# Editing a nanobody against a Bacillus DUF4367 protein

The target was a DUF4367 domain-containing protein from Bacillus.

Target sequence: MKFIRTFMLLGALLSLILYTSPSFARTESNKGILLSEVKKKAEFKVLTPQEFLGNWSLVIKPYPSERSSKIDKIRLTYVDKSLKDYMMLGIEQRKADTSLLENRGEVVKIKNSKGLFEAWEGGSPKGGILRWVQSGTYIEMHSSKLTKKEMLGLAQSMQ

Starting nanobody: QVQLAETGGGLVQPGGARTLSCAASESTVKIAYMGWYRQAPGKPRELVAEISRYGRTNYGDSLKGRFTISRDNAANTVNLQMNNLAPEDTALYYCNAEKLEEHYYTFYWGQGTQVTVSS

Predicted starting complex, target first:
Amino acid sequence: MKFIRTFMLLGALLSLILYTSPSFARTESNKGILLSEVKKKAEFKVLTPQEFLGNWSLVIKPYPSERSSKIDKIRLTYVDKSLKDYMMLGIEQRKADTSLLENRGEVVKIKNSKGLFEAWEGGSPKGGILRWVQSGTYIEMHSSKLTKKEMLGLAQSMQ
Amino acid sequence: QVQLAETGGGLVQPGGARTLSCAASESTVKIAYMGWYRQAPGKPRELVAEISRYGRTNYGDSLKGRFTISRDNAANTVNLQMNNLAPEDTALYYCNAEKLEEHYYTFYWGQGTQVTVSS
Repeated sequence: MKFIRTFMLLGALLSLILYTSPSFARTESNKGILLSEVKKKAEFKVLTPQEFLGNWSLVIKPYPSERSSKIDKIRLTYVDKSLKDYMMLGIEQRKADTSLLENRGEVVKIKNSKGLFEAWEGGSPKGGILRWVQSGTYIEMHSSKLTKKEMLGLAQSMQ
Repeated sequence: QVQLAETGGGLVQPGGARTLSCAASESTVKIAYMGWYRQAPGKPRELVAEISRYGRTNYGDSLKGRFTISRDNAANTVNLQMNNLAPEDTALYYCNAEKLEEHYYTFYWGQGTQVTVSS
């Protein structure tokens, strides 16, 4: 009797699992990953601005995912919740190599490194894309809220 | 809550092309990224393409430049142009939106649209 009930329950459970297995979450929250955890898992030195132009929060997306044992790229997003458009600054980072070099934009200086600044097409919105290598890390910073001068200031503060 | 409506899936022959489209129900003010993921049977869901509200794109490694993502912020839509389709591209394709919160992203997913590449 217990074996028959257990077998029937297992069969029913398997049918229920199979019936419900194709479900996927329509909405999920990614609470993010701690900067300290990213620094442990990243295959490159993680750099962040040390000076900010406001009271900004940081949201981190690792690649391939938060569950990966190794992180080969990150996206840092700096947010000002007091604004309707929260996004102030995006910074993508990965291990530097020569295949990532692009020769687009105006040459600028970031500490002792060469950087490339590319304004958004048409010169609007303000800001643009700033690319450089620091400490073996390829860094791509972008903003539509900050000027070129403000972006360079943040880049100078990266550690 | 962001609702995502996908269109454009179906049966296609090898070498063929197809455009997937996705519309979001809300303003893009907090939707920092939109994109496409895909899942073949027995495989984990993988990034196909994502695009920021400013036009920055990121593609999955396996696509070999055959796919192009574009975004219309005024219409809250994202499109995926897929060219030179192969049987390996057969999967359930999901639209994704990343709504930026103060300390995290909220990920929204569509129901998925099937793309089947058969000879």

All structures were computed, and every statement about binding is a prediction from a modeled interface, not a measurement.

## The region around target Lys61 and Arg75

Round 1 applied Tyr33Asp/Arg56Tyr/Glu102Leu to the nanobody (numbered sequentially), and the variant was predicted to bind far more weakly than the starting design, which remained the parent sequence. Binder Tyr33 had rested against target Arg75, while binder Arg56 and Glu102 had formed salt bridges with target Glu140 and Lys81, respectively. The variant could not be placed reliably on the target, and no single edit could be blamed.

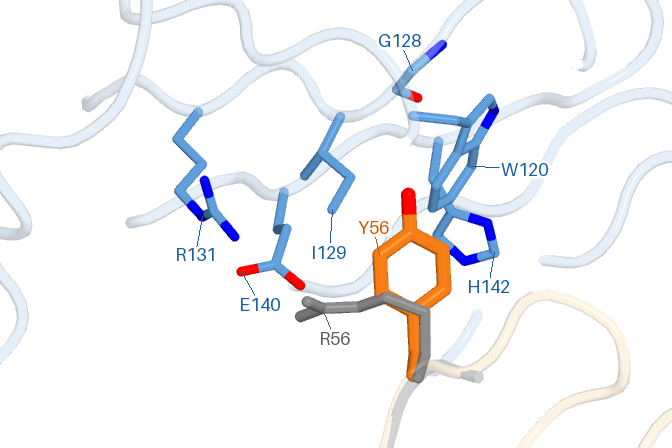
Arg56Tyr overlaid on the parent pose, with the old side chain in gray, the new one in orange and target residues, including Ile129, Arg131 and Glu140, in blue. Each close-up shows one of several predicted models, with close polar atoms joined by dashes; the text counts only contacts that most of the models share.

In round 2, Arg56Lys/Glu98Asp/Tyr105His was predicted to bind much more weakly. In the parent sequence, binder Glu98 paired with target Lys61 and Arg75, and binder Tyr105 lay against target Val59 and Lys61. The edits largely preserved charge, suggesting that reach and shape mattered, although the new contacts were too uncertain to read.

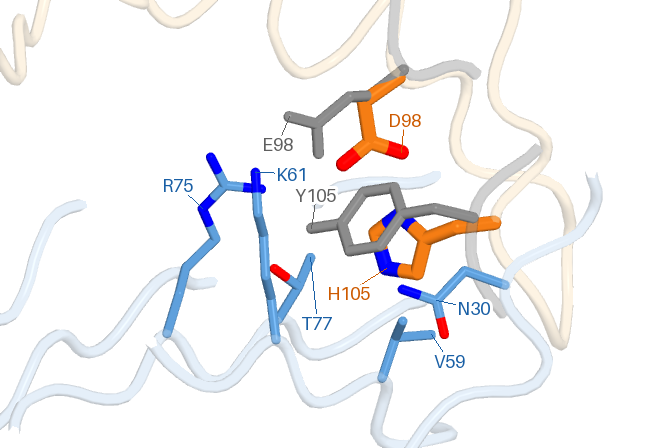
Tyr105His and Glu98Asp on the parent pose, near target Val59, Lys61 and Arg75.

With Glu50Gln alone, the round 3 variant was predicted to bind far more weakly. Binder Glu50 had made salt bridges to target Lys61 and Arg75 and a hydrogen bond to target Tyr63. Glutamine has a similar size and can still form hydrogen bonds, yet no dependable complex emerged. The negative charge was therefore probably what this basic patch required.

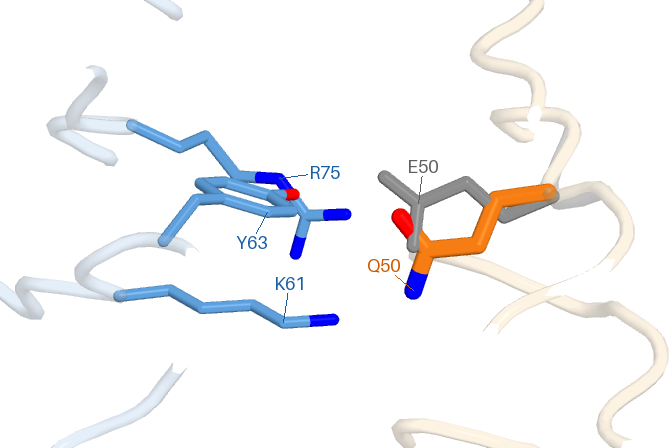
Glu50Gln on the parent pose, beside target Lys61, Tyr63 and Arg75.

Lys30Met/Glu98Phe/Leu100Met followed in round 4 and was predicted to bind much more weakly. Binder Lys30 had no consistent partner, whereas binder Leu100 had touched target Thr77 and Met87. Phenylalanine could not reproduce the salt bridges of binder Glu98, a plausible cause that the poorly defined complex left unconfirmed.

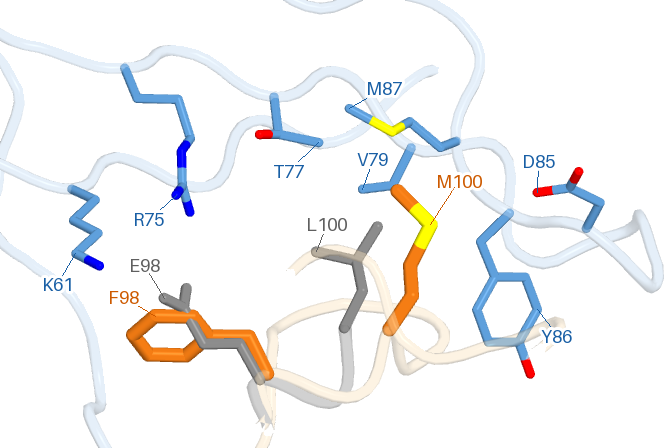
Leu100Met and Glu98Phe on the parent pose, among target Lys61, Arg75, Thr77 and Met87.

## CDR2 and the neighboring loops

Round 5 tested Arg53Asn, which was predicted to bind about as tightly as the parent sequence and was not kept. The salt bridge from binder Arg53 to target Asp85 disappeared, and asparagine found no lasting partner. Meanwhile, binder Arg56 gained a salt bridge to target Glu92 and no longer sat close to target Arg131. The lost pair may have contributed little, or these adjustments may have offset it.

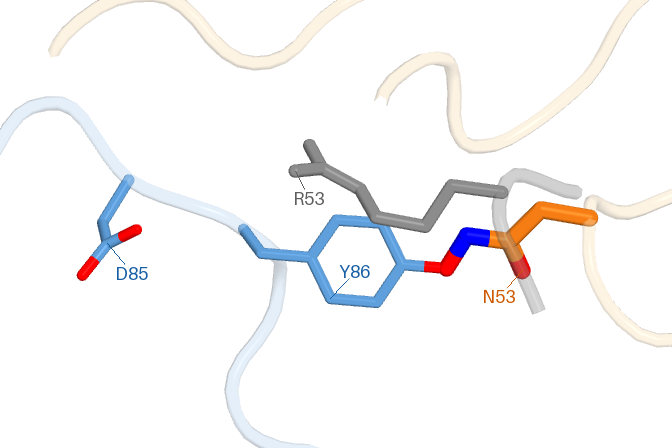
Arg53Asn beside target Asp85 and Tyr86.

The round 6 variant, Tyr33Trp/Glu50Asp/Tyr108Phe, was predicted to bind far more weakly. It enlarged the ring that had met target Arg75, shortened the acid that had reached target Lys61 and Arg75, and removed a hydroxyl from the residue beside target Thr27. Aspartate may have fallen short of its partners, but the model was too uncertain to show this.

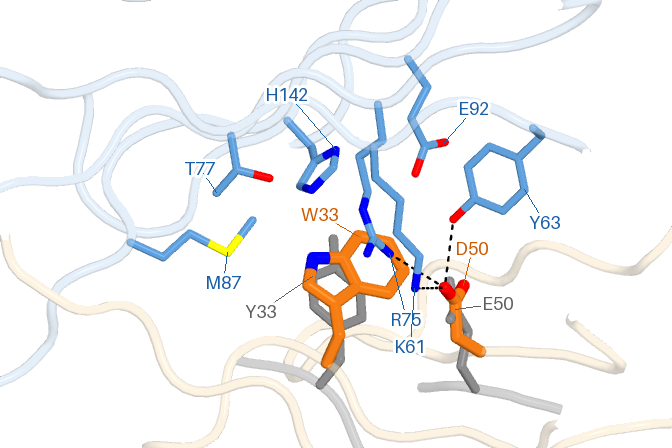
Glu50Asp and Tyr33Trp with target Lys61, Tyr63, Arg75 and Thr77.

In round 7, Glu50Phe/Leu100Met/Phe107Gln was also predicted to bind much more weakly. No trustworthy arrangement was found. Given round 3, losing the charge of binder Glu50 could have been sufficient. Binder Phe107 had bonded to target Glu28 through its backbone, which glutamine could in principle still do.

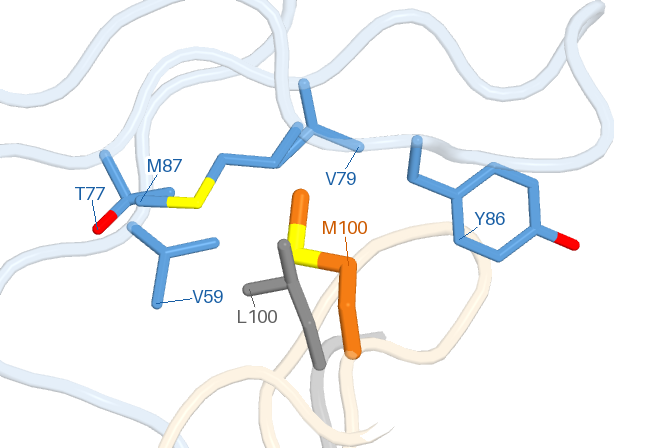
Leu100Met on the parent pose, near target Val59, Thr77, Val79 and Met87.

## CDR3 and the flanking contacts

Round 8 introduced Glu101Ile/Tyr104Ile/Phe107Trp, and the nanobody was predicted to bind far more weakly. Binder Glu101 had only grazed target Val59 and Val79, while binder Tyr104 and Phe107 had run along the target's Glu28 to Lys31 segment. A branched or bulkier side chain might have disturbed this backbone pairing, but without a reliable complex the cause stayed open.

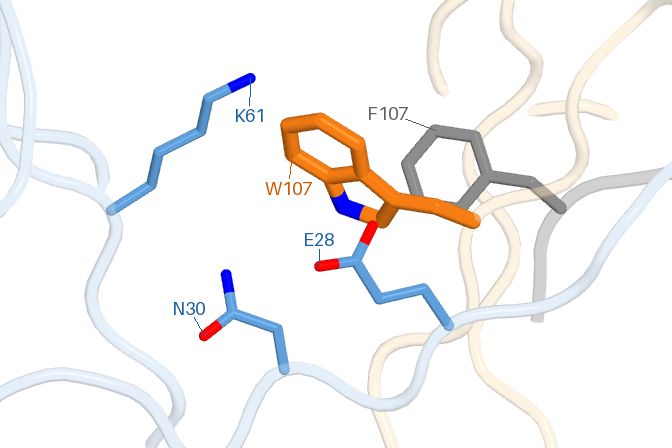
Phe107Trp near target Glu28, Asn30 and Lys61.

Tyr33Asp/Tyr54Ser/Leu100Phe, in round 9, was predicted to bind much more weakly. Binder Tyr54 had leaned on target Trp120 and Ser144, hydrogen bonding to the latter. The edits removed that ring and the one beside target Arg75, while adding bulk near target Thr77 and Met87. Either lost packing or crowding could explain why the variant had no well-defined placement.

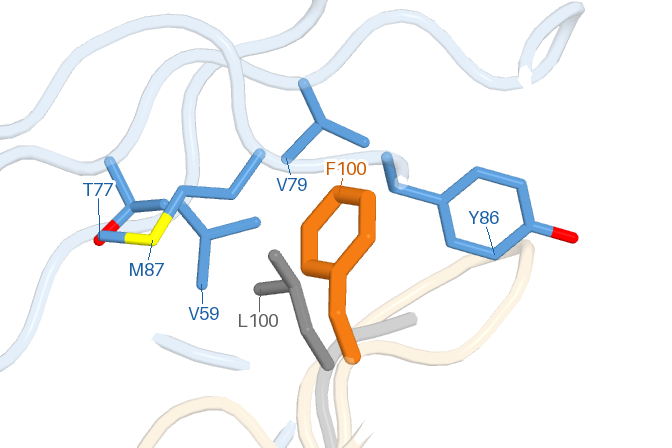
Leu100Phe on the parent pose, among target Val59, Thr77, Val79 and Met87.

Round 10 combined Val29Ser/Glu102Asp/Phe107Ser, giving a variant predicted to bind more weakly. Binder Ser29 lost a marginal contact with target Asp85, the shorter Asp102 lost the salt bridge to target Lys81, and Ser107 only brushed the target strand. Backbone hydrogen bonds from binder positions 107 and 109 to target Glu28 and Arg26 disappeared. This loosening may have outweighed new contacts made by binder His103 and Tyr105.

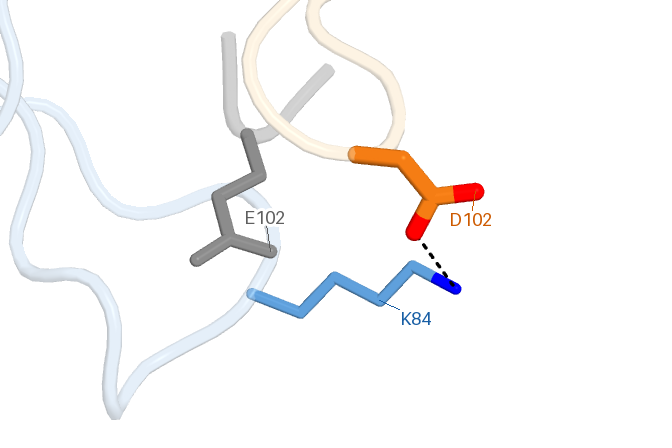
Glu102Asp near target Lys84, with the parent binder overlaid on the new pose.

In round 11, Tyr54Thr/Asn58Phe/Glu98Thr was predicted to bind far more weakly, leaving the starting design as the parent sequence. The edits removed the ring beside target Trp120, the amide bonded to target Lys73 and an acid paired with target Lys61 and Arg75. Any of these losses could have mattered, and the new contacts could not be assigned.

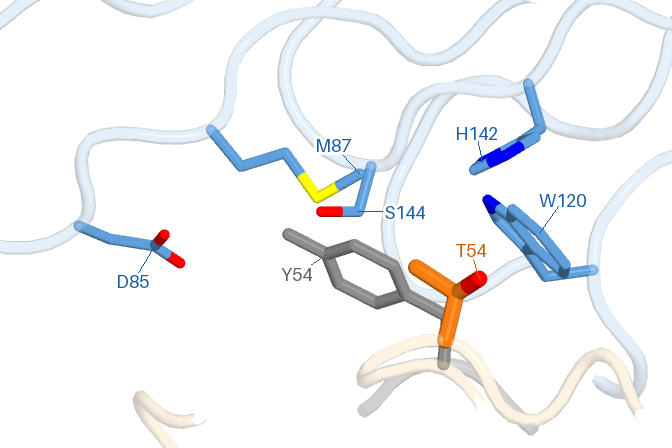
Tyr54Thr on the parent pose, near target Met87, Trp120, His142 and Ser144.

## The surface around target Met87 and His142

Round 12 made the single edit Tyr54Phe, which was predicted to bind far more tightly and entered the parent sequence. Binder Phe54 gave up the hydrogen bond to target Ser144 but still touched that residue and Trp120, and it now also met target Met87, Met88, His142, Ser143 and Lys145. Burying a hydroxyl carries a cost, so its removal probably let the ring settle more fully into this partly nonpolar site. Binder Tyr33 also gained a hydrogen bond to target Thr77 and contact with Met87, while binder Leu100 and Tyr105 lost touch with target Met87 and Val59, respectively.

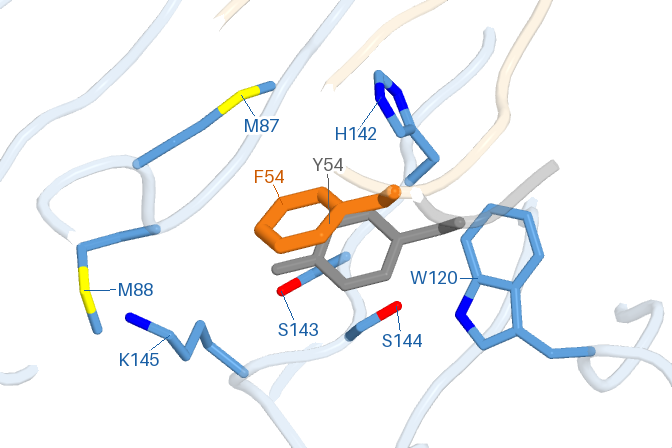
Tyr54Phe among target Met87, Met88, Trp120, His142 and Ser144.

Arg56Tyr/Glu101Arg/Tyr104Arg, in round 13, was predicted to bind more tightly, and all three edits were carried forward. In the parent sequence, binder Arg56 had formed salt bridges with target Glu92 and Glu140. Tyr56 instead lay across target Glu92, Ile129, Glu140 and His142 and hydrogen bonded to Glu140, plausibly a good match for this mixed surface. Binder Arg101 scarcely reached target Asp85, and Arg104 retained contact with target Lys31. Binder Arg53 traded its salt bridge for contacts with target Tyr86 and Met87. No edit was isolated, but the result showed that Arg56Tyr, also present in round 1, could belong to a favorable combination.

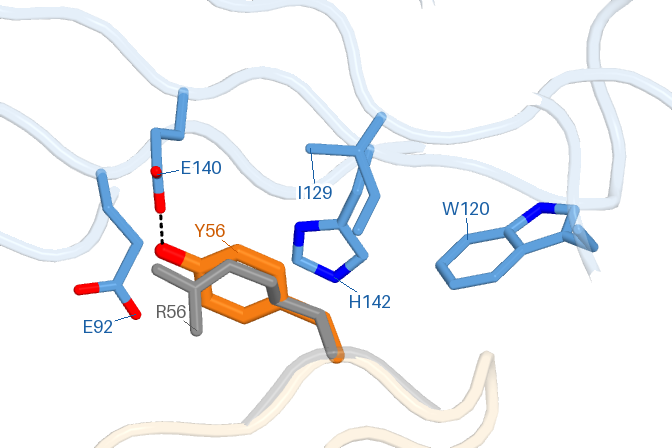
Arg56Tyr with target Glu92, Ile129, Glu140 and His142.

Round 14 added Arg53Ile/Glu102Gly/Phe107Asp, and this variant, predicted to bind more tightly, became the parent sequence. Binder Ile53 stayed against target Tyr86 and Met87, suitable neighbors for a nonpolar side chain, without arginine's hydrogen bond. Binder Gly102 kept a backbone bond to target Asp85 but not to Ser57. Binder Asp107 preserved the backbone pairing with target Glu28 and exchanged contact with target Lys61 for a hydrogen bond to Asn30. However, it sat near the like charge of Glu28, and binder Glu50 lost its salt bridge to target Lys61, so the contacts explained the gain only partly.

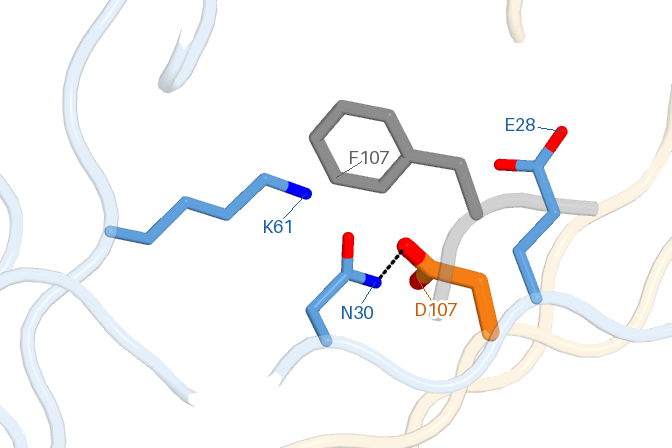
Phe107Asp beside target Glu28, Asn30 and Lys61.

In round 15, Tyr56Leu/Arg101Asn/His103Phe was predicted to bind far more weakly and was not kept. Binder Leu56 lacked the hydrogen bond to target Glu140 and the contact with Ile129, while binder position 101 remained peripheral. Binder His103 had touched target Ser57 and bonded to the backbone of Leu58, whereas Phe103 rested on target Lys81. The nanobody shifted, and its Tyr33 left target Thr77 and Met87 for Glu92. The lost polar groups may have helped hold the loops in position.

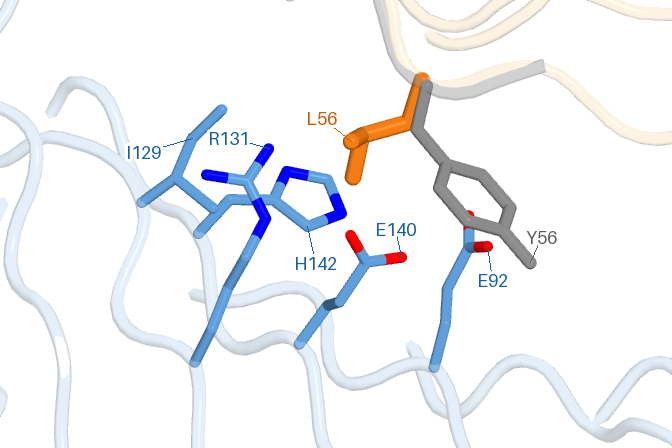
Tyr56Leu near target Glu92, Ile129, Glu140 and His142, with the parent binder overlaid on the new pose.

## The interface as a whole

The best design came from round 14 and was predicted to bind far more tightly than the start. It carried Arg53Ile/Tyr54Phe/Arg56Tyr/Glu101Arg/Glu102Gly/Tyr104Arg/Phe107Asp.

Final nanobody: QVQLAETGGGLVQPGGARTLSCAASESTVKIAYMGWYRQAPGKPRELVAEISIFGYTNYGDSLKGRFTISRDNAANTVNLQMNNLAPEDTALYYCNAEKLRGHRYTDYWGQGTQVTVSS

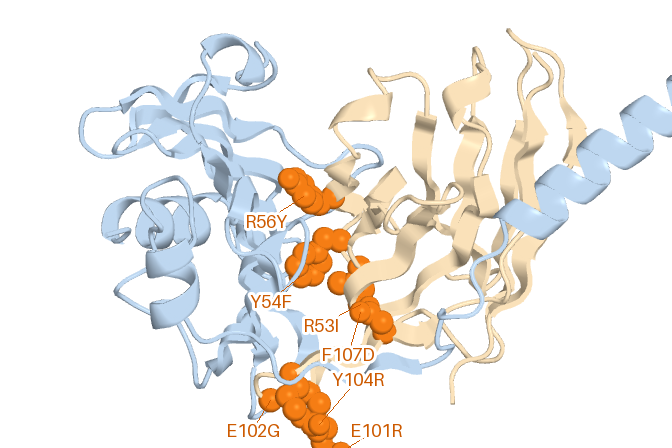
The final complex, with the target in pale blue, the binder in pale orange and side chains that differ from the start as orange spheres.

In the binder's CDR2, the predictions favored phenylalanine at position 54, against target Met87, Trp120 and His142, the only gain traced to a single edit. They also favored glutamate at binder position 50, facing target Arg75. Support for a hydrogen-bonding aromatic at binder position 56 and a nonpolar side chain at 53 came only from combined edits.

Elsewhere, the favored binder retained Glu98 against target Lys61 and Arg75, Tyr33 and Leu100 around target Thr77, and a polar His103 near target Leu58. Binder positions 105, 107 and 109 paired through their backbones with target Asn30, Glu28 and Arg26, and position 107 did not need a ring. The starting salt bridges from binder positions 53, 56 and 102 were replaceable.

The predictions argued most directly against neutralizing binder Glu50. Shortening it, replacing binder Tyr33, Glu98 or Leu100, removing the polar groups at binder positions 56 and 103 together, and loosening the CDR3 backbone pairing also accompanied weaker predicted binding, although always in variants with several edits.